# Designing an antibody against an SsgA family regulator

The starting design is an antibody Fv, a pair of heavy-chain and light-chain variable domains, set against a largely helical face of an SsgA family sporulation and cell division regulator. All structures and effects here come from computation, with no experiment behind them.

Target sequence: MSVVEQYARAHILTDGDLPDQDDGGAIPVVLRYDPQLDPSKVCVALPGRGGRASGSREWTFSRELLEQGLRAPAGSGEVRVWPCGRVQAVVEFHSPQGCSVVQFENKALIRFLRRTYAATAQPVAH

Starting design: VH: QVQLVQSGAEVKKPGASVKVSCKVSGYTSGLYFLHWVRQAPGKGLEWMGGFLLGLGNAIYAQKFQGRVTMTEDTSTDTAYMELSSLRSEDTAVYYCATEKLSPGEVDKLDPWGQGTLVTVSS VL: QSVVTQPPSVSAAPGQKVTISCSGSSSNIGGDYVSWYQQLPGTAPKLLIYDSKPASSGIPDRFSGSKSGTSATLGITGLQTGDEADYYCGTFDDSLDGWVFGGGTKLTVL

Predicted complex (target, then binder):
């Protein structure tokens, strides 16, 4: 089994770390899946702002939440996902600093999901 | 189980458009990708594109970009493939097929529709 | 040229074994599962092999698959005249972000 890591360009609509900033343009977001850590979970990392320490913010949540959120609003814990029109989805990421609202193209999320399914289903034949 | 029933055969003239339907039933919750595949007489299978059922944002094979439109009417659970500017080489059987996007189900097309013959002749 | 290639035809006598190859690249066969489809004359294709095994219990164990590197193989043992069909491999291609099929192989049972 191999780790899936996908960079996706996404639009921050609201950034909990920088509440007074413009929403800006597209930013790189990391989508990660490690079936050896937890085959049921995915991870989304936003770039950190001004911080040198960890440099990024991460949320780990069920892959099923992402699947459900593509079709209808779904939420669990610190993460909510809902469709936005026909071709986009919005993800809310909650932290002690506030809520980050990030808009993704459905194509990017669907491609990531497909790659996670292939990663858990890959044959290890010899 | 998923069942796919396609519209009947069509005869078209060059330059016209055709819209083939595929009615989807019997699927469970989850993510299903609906594929469109064609086969010219005596030739192999050719993938045209597809989209996730219930969602927009179709993906088209580059060869068909600009000529094909794939849509869905969710109120009737019917998918459509429209091919415009028809030429004689577009004469083919057009199939719909599904792929469930989940562990152990990805990367296979099952089931297939019965096919729709489209004949383009002058 | 197809992104994924198959021999155009193979033939063998009843009771014999044949193999059908499917050659691709790291963006398709090398990184994804390969599925095989049987198309009997005048019918729609049907899923035959997935993950190197018969895709359902209705498919005889004499159908098998294997995959190594960027190539896949369909194996058919104990050939019967009813096995005469066209066979296609198919897979997802990450670089094209889309599905691809091999060119197809016509199996003749003589």
């Amino acid at each position: 089994m191999s780790v899936v890591e996908q960079y996706a360009r996404a639009h921050i609509l609201t950034d909990g770390d920088l509440p007074d900033q413009d929403d800006g343009g597209a930013i790189p977001v990391v989508l990660r899946y490690d079936p050896q850590l937890d085959p049921s979970k995915v991870c989304v990392a936003l770039p950190g702002r001004g911080g040198r320490a960890s440099g990024s913010r991460e949320w780990t949540f069920s892959r099923e939440l992402l699947e459900q959120g593509l079709r209808a609003p779904a939420g669990s814990g610190e993460v909510r996902v809902w469709p936005c029109g026909r071709v986009q989805a919005v993800v809310e990421f909650h932290s002690p600093q506030g809520c980050s609202v990030v808009q993704f193209e459905n194509k990017a999320l669907i491609r990531f999901l497909r790659r996670t399914y292939a990663a858990t289903a890959q044959p290890v034949a010899h | 189980q998923v069942q796919l029933v396609q519209s009947g055969a069509e005869v078209k003239k060059p330059g016209a458009s055709v819209k083939v339907s595929c009615k989807v039933s019997g699927y469970t919750s989850g993510l299903y990708f609906l594929h469109w595949v064609r086969q010219a007489p005596g030739k192999g299978l050719e993938w045209m594109g597809g989209f996730l059922l219930g969602l927009g944002n179709a993906i088209y094979a580059q060869k068909f970009q600009g000529r094909v439109t794939m849509t869905e009417d969710t109120s009737t659970d019917t998918a459509y493939m429209e091919l415009s500017s028809l030429r004689s080489e577009d004469t083919a059987v057009y199939y719909c097929a599904t792929e469930k996007l989940s562990p152990g189900e990805v990367d296979k097309l099952d089931p297939w529709g019965q096919g729709t013959l489209v004949t383009v002749s002058s | 040229q197809s992104v994924v290639t198959q021999p155009p035809s193979v033939s063998a006598a009843p009771g014999q074994k044949v193999t059908i190859s499917c050659s691709g690249s790291s963006s398709n066969i090398g990184g994804d599962y390969v599925s095989w489809y049987q198309q009997l004359p005048g019918t729609a294709p049907k899923l035959l092999i997935y993950d190197s095994k018969p895709a359902s219990s209705g498919i005889p164990d004499r159908f098998s698959g294997s995959k190594s590197g960027t190539s896949a193989t369909l194996g058919i043992t104990g050939l019967q005249t009813g096995d005469e069909a066209d066979y296609y491999c198919g897979t997802f291609d990450d670089s094209l972000d889309g599905w691809v099929f091999g060119g197809g192989t016509k199996l003749t049972v003589l």

Residues are numbered sequentially along each chain, without a standard antibody scheme.

Heavy-chain L31, in CDR-H1, rests against target E67 and R71, while CDR-H2 spreads across target L70, R86, V87, K107 and I110. In CDR-H3, heavy-chain E99 forms a salt bridge with target R114, and L101, P103 and V106 gather around target Y117. Light-chain F92 lies against target R114, and light-chain Y33 meets target A121 and Q122.

Each mutant is built from, and compared with, the baseline, meaning the best design so far. Mutations come in pairs, so an outcome belongs to both together.

## CDR-H2, CDR-H3 and CDR-L3

What does heavy-chain L55M/S102D do? It makes a much poorer predicted binder. In the baseline, heavy-chain L55 sits against target L70, and heavy-chain S102 only grazes target Y117. Methionine is more flexible than leucine, and aspartate brings a charge beside an aromatic ring. Either could be costly, but the mutant has no reliable pose to show which.

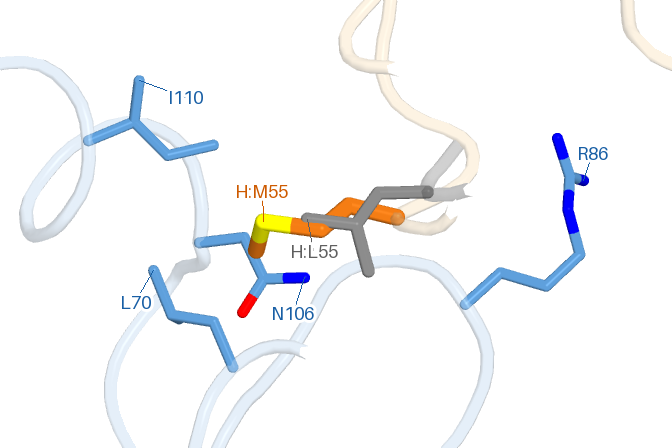
Heavy-chain L55M, laid onto the baseline pose near target L70, R86, N106 and I110, with the old side chain gray, the new one orange and target residues blue. Only one of the repeated predictions is pictured each time, with dashes for its possible hydrogen bonds; some don't hold up in repeat predictions, and the text doesn't count them.

How does heavy-chain L101P with light-chain F92Y fare? Predicted binding is far poorer. Heavy-chain L101 lies against target Y117 and light-chain F92 against target R114, and the mutant cannot be placed with confidence. Proline restricts the backbone and may reshape CDR-H3, while tyrosine adds a hydroxyl that needs room and a partner.

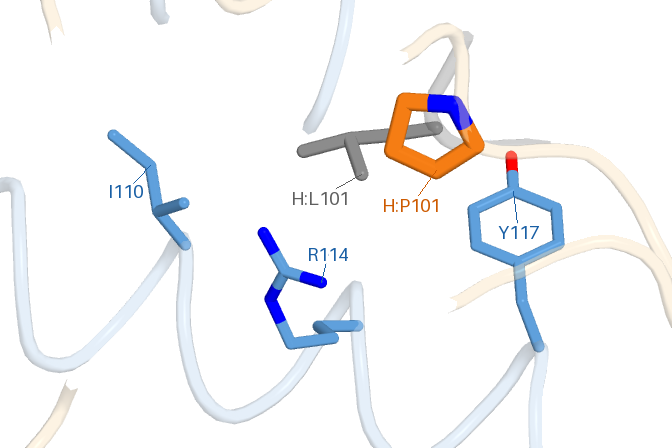
Heavy-chain L101P, shown with target I110, R114 and Y117.

What about heavy-chain S102T with light-chain F92N? This mutant is a poorer predicted binder, again without a dependable pose. Threonine adds only a methyl group near target Y117, whereas asparagine removes the ring that covers target R114. Aromatic faces suit arginine's flat, charged end, so losing the ring is a plausible cost. The starting design remains the baseline.

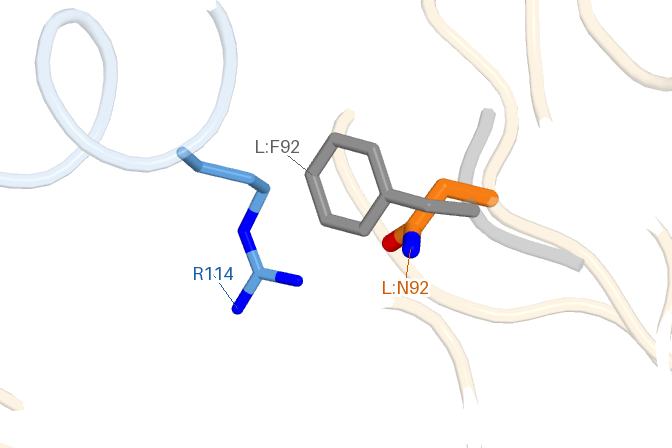
Light-chain F92N, laid onto the baseline pose beside target R114.

## CDR-H1 and the light-chain loops

What follows from heavy-chain L31I with light-chain G31R? The result is a better predicted binder, and both mutations are carried forward. Heavy-chain residue 31 shifts from target E67 and R71 to target I110, a good hydrophobic match for isoleucine. Light-chain G31 has no lasting contact, but the arginine lies against target Q122 and makes a backbone hydrogen bond with it.

Elsewhere, light-chain Y33 gains a hydrogen bond to target T120, and light-chain D94 forms salt bridges with target R111 and R115. The benefit may therefore come from the whole Fv settling a little differently.

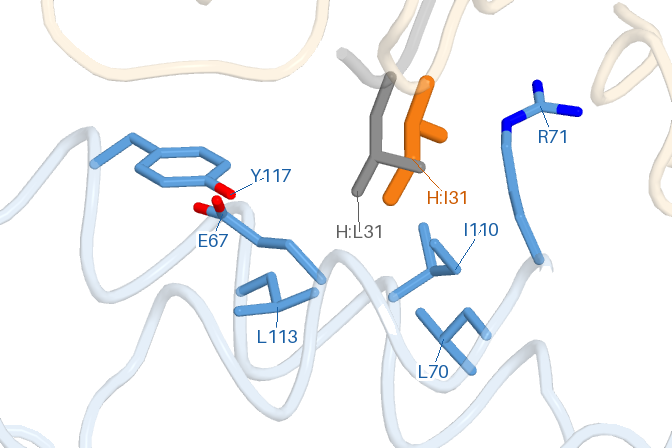
Heavy-chain L31I among target E67, L70, R71, I110, L113 and Y117.

Where does heavy-chain V106Y with light-chain D97Y lead? It leads to a far poorer predicted binder. Heavy-chain V106 fits against target Y117, and light-chain D97 brushes target R111. No trustworthy pose emerges for the mutant. The large rings may crowd the interface, and removing an acid may be unhelpful opposite such a basic helix.

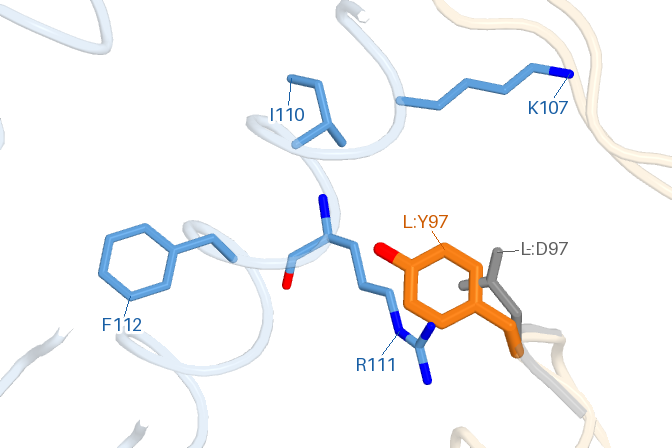
Light-chain D97Y, laid onto the baseline pose near target K107, I110, R111 and F112.

How does heavy-chain I31Y/N57I compare? It is a much poorer binder in the prediction. Heavy-chain I31 contacts target I110 and heavy-chain N57 contacts target V87, but the mutant's placement is uncertain. Tyrosine may be too large for the first site, and isoleucine removes a polar group near target K107.

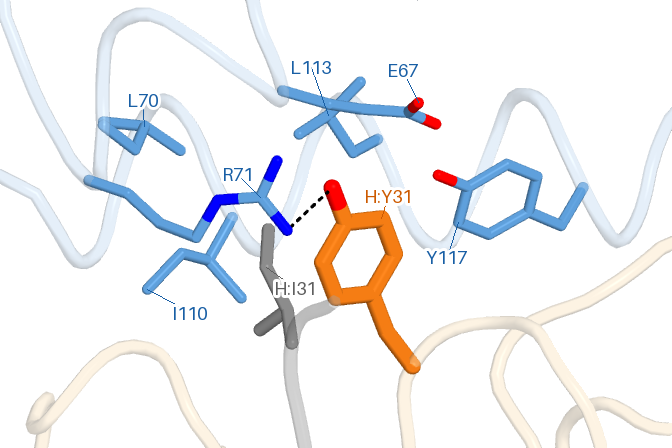
Heavy-chain I31Y, shown with target E67, L70, R71, I110, L113 and Y117.

What happens with light-chain R31P/F92K? Predicted binding becomes far poorer, and no convincing pose is found. Proline stiffens CDR-L1 where light-chain R31 meets target Q122. Lysine replaces the ring against target R114 with a positive charge, which would be expected to repel the arginine.

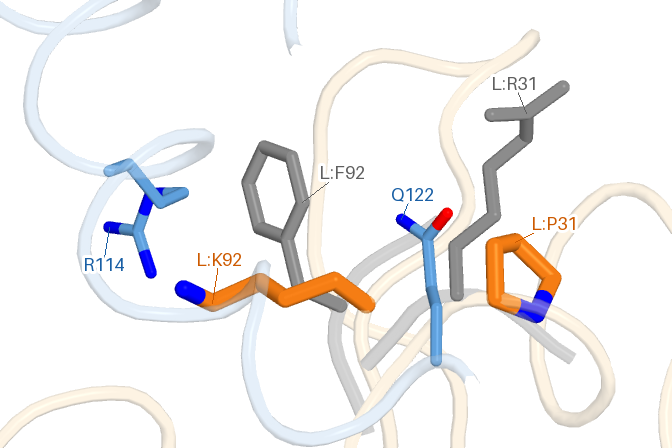
Light-chain R31P/F92K, laid onto the baseline pose with target R114 and Q122.

## Around target K107, R114 and R71

What comes of heavy-chain N57D with light-chain F92W? This pair gives a better predicted binder and becomes the baseline. Heavy-chain D57 keeps the asparagine's contact with target V87 and also lies against target K107, forming a salt bridge. It supplies a complementary charge with almost no change of shape. Light-chain W92 still covers target R114, now with a broader ring system. Both changes make chemical sense, though their shares cannot be separated.

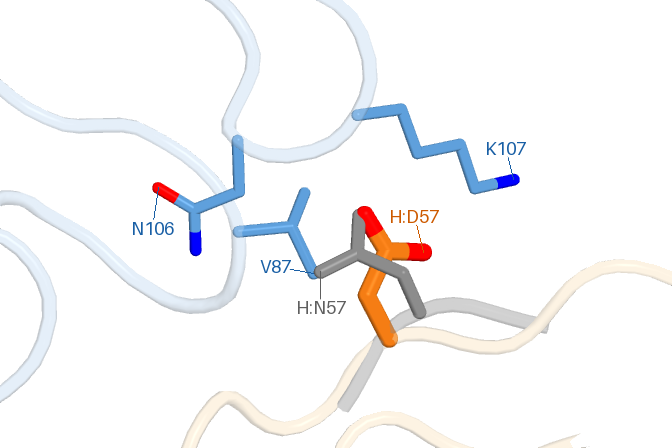
Heavy-chain N57D beside target V87, N106 and K107.

How does heavy-chain I31V/L55R turn out? The mutant is a much poorer predicted binder. In the baseline, both heavy-chain residues touch target I110. The shorter valine meets target E67 instead, while the arginine reaches target L70 and P83 and hydrogen bonds to the backbone of target L70 and Q88.

Heavy-chain L101 gains contact with target Y117, but light-chain D94 loses its salt bridge to target R115. The new contacts apparently do not repay that loss and the reduced hydrophobic cover on target I110.

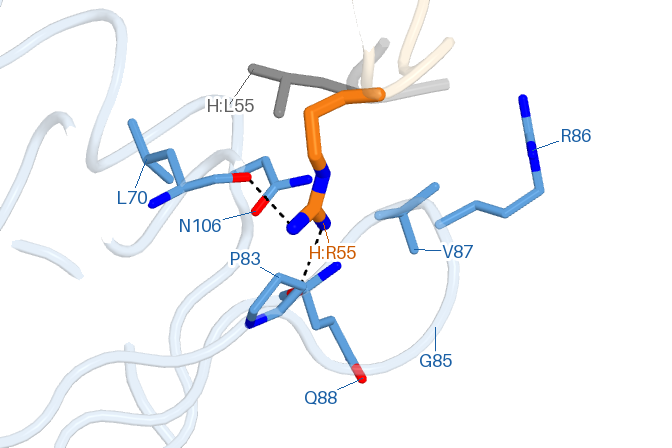
Heavy-chain L55R, shown with target L70, P83, R86, V87, Q88 and N106.

What is the effect of heavy-chain S29P/L53I? It yields a better predicted binder, and both mutations join the baseline. The contacts explain little: heavy-chain residue 29 goes from no steady contact to grazing target R71, and residue 53 has no steady contact before or after. Proline and a beta-branched side chain might help hold the loops in a useful shape, but that is conjecture.

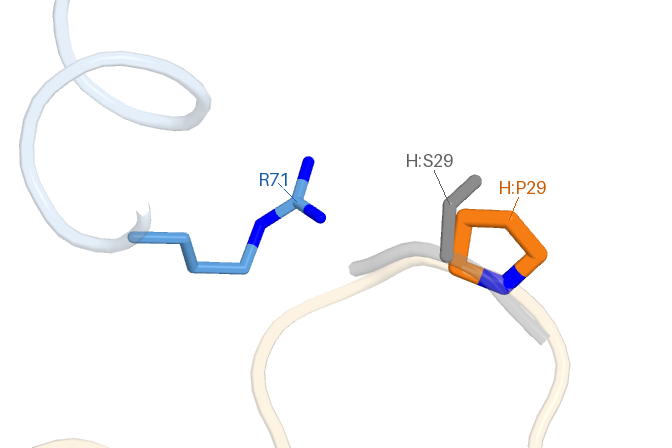
Heavy-chain S29P near target R71.

What does heavy-chain P29Y/I31Y bring? A far poorer predicted binder results. Heavy-chain I31 now spans target E67, R71 and I110. Tyrosine keeps E67 and R71 and hydrogen bonds to the E67 backbone, but gives up I110. Heavy-chain Y29 only skims target E64 and Q68.

Heavy-chain V106 and light-chain Y33 pick up target A118, and light-chain D94 presses against target R115, whose close approach to light-chain R31 ends. However, the hydrogen bonds from heavy-chain L55 to target N106 and from light-chain Y33 to target T120 disappear. Bulk in CDR-H1 may be displacing the whole Fv.

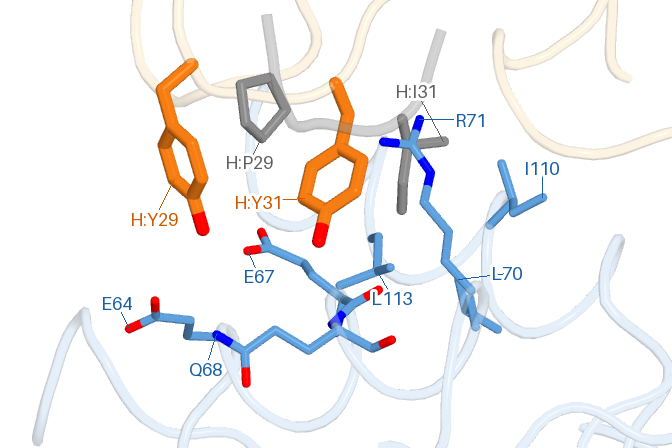
Heavy-chain P29Y/I31Y with target E64, E67, Q68, R71 and I110.

## Around target Y117, T120 and I110

How does heavy-chain L101P with light-chain Y33F perform? It is a much poorer predicted binder. In this baseline, heavy-chain L101 touches target I110, while light-chain Y33 rests on target A121 and hydrogen bonds to target T120, including its backbone. The mutant has no reliable pose. Phenylalanine lacks the hydroxyl for such bonds, but proline at heavy-chain 101 has already featured in a much poorer mutant and could be responsible.

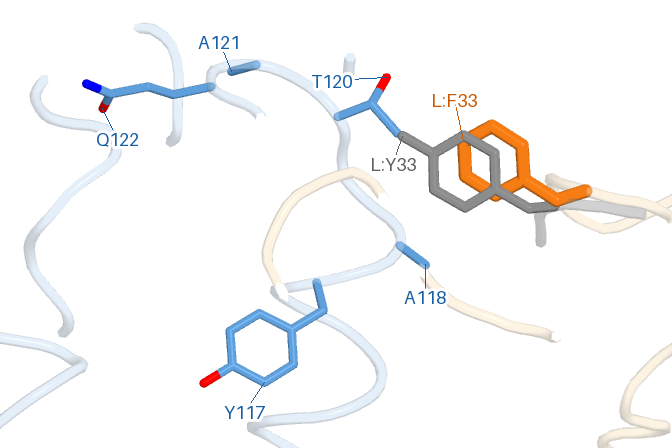
Light-chain Y33F, shown with target Y117, A118, T120, A121 and Q122.

And heavy-chain S102M with light-chain Y33I? Predicted binding is poorer. Methionine, like serine, hardly reaches target Y117. Light-chain I33 loses the contacts with target T120 and A121 and merely brushes target A118. Heavy-chain V106 gains target R114, but heavy-chain L55 loses its backbone hydrogen bond to target N106. Both replacements of light-chain Y33 remove the hydroxyl, which suggests that it matters.

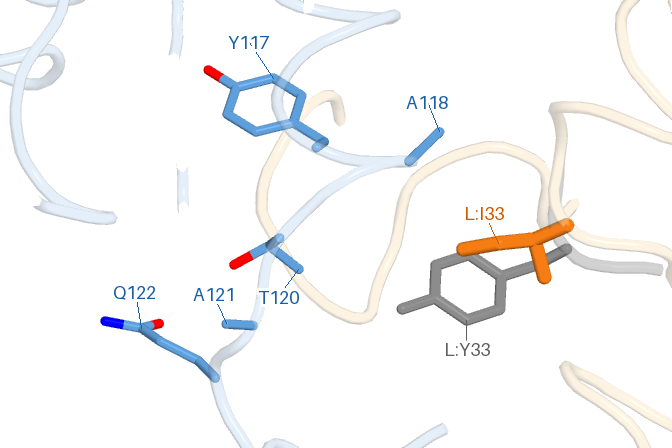
Light-chain Y33I near target Y117, A118, T120, A121 and Q122.

What results from heavy-chain I31L with light-chain S52K? This is a poorer predicted binder. Light-chain residue 52, in CDR-L2, makes no steady contact in either form. Heavy-chain L31 keeps target E67 and R71 but trades I110 for L70. Heavy-chain L55 loses target N106 and I110, and heavy-chain D107 loses its salt bridge to target R114. Leucine and isoleucine are isomers, so the position of the branch may matter, although the added lysine could also contribute.

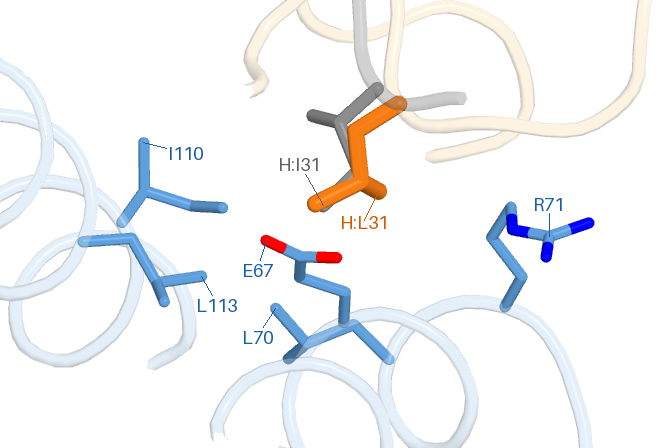
Heavy-chain I31L among target E67, L70, R71, I110 and L113.

What does heavy-chain I31V/S102L do? It gives a far poorer predicted binder, with no confident placement. Valine shortens the side chain that spans target E67, R71 and I110, and leucine adds bulk where serine only grazes target Y117. Lost reach or a disturbed CDR-H3 could account for it.

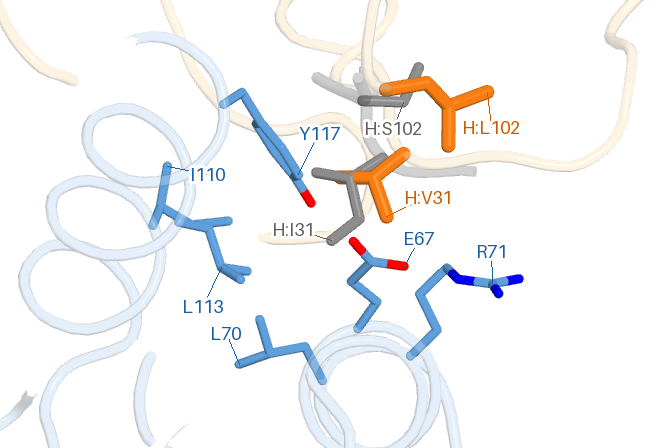
Heavy-chain I31V/S102L, laid onto the baseline pose with target E67, R71, I110 and Y117.

## What this target wants

The best design carries heavy-chain S29P/L31I/L53I/N57D and light-chain G31R/F92W. It is a far better predicted binder than the start, and its interface is modelled with confidence.

Its sequence: VH: QVQLVQSGAEVKKPGASVKVSCKVSGYTPGIYFLHWVRQAPGKGLEWMGGFLIGLGDAIYAQKFQGRVTMTEDTSTDTAYMELSSLRSEDTAVYYCATEKLSPGEVDKLDPWGQGTLVTVSS VL: QSVVTQPPSVSAAPGQKVTISCSGSSSNIGRDYVSWYQQLPGTAPKLLIYDSKPASSGIPDRFSGSKSGTSATLGITGLQTGDEADYYCGTWDDSLDGWVFGGGTKLTVL

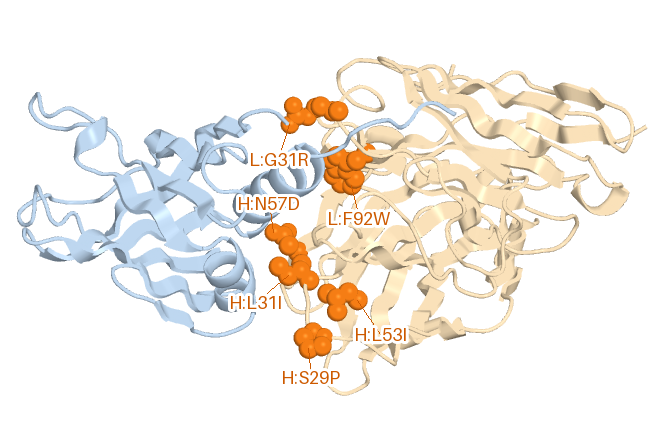
The final complex, with the target pale blue, the binder pale orange and the side chains that differ from the start as orange spheres.

The predictions favor aliphatic side chains around target I110, supplied by heavy-chain I31, L52, L55 and L101, with heavy-chain P103 and V106 against target Y117. Backbone hydrogen bonds from heavy-chain L55 and A58 to target N106 and K107 accompany this packing.

They also favor acids opposite the target's basic helix: heavy-chain D57 for K107, heavy-chain E99 and D107 for R114, and light-chain D94 for R115. Light-chain 92 does best as tryptophan against target R114, and light-chain 33 as tyrosine at target T120. Light-chain R31 is a less certain asset, since it ends up near the like charge of target R115.

Allowing for the paired mutations, the predictions argue against replacing heavy-chain I31, L55 or S102, putting proline at heavy-chain 101, or removing the light-chain Y33 hydroxyl. They also discourage lysine or asparagine at light-chain 92, where even tyrosine appears only in a much poorer mutant.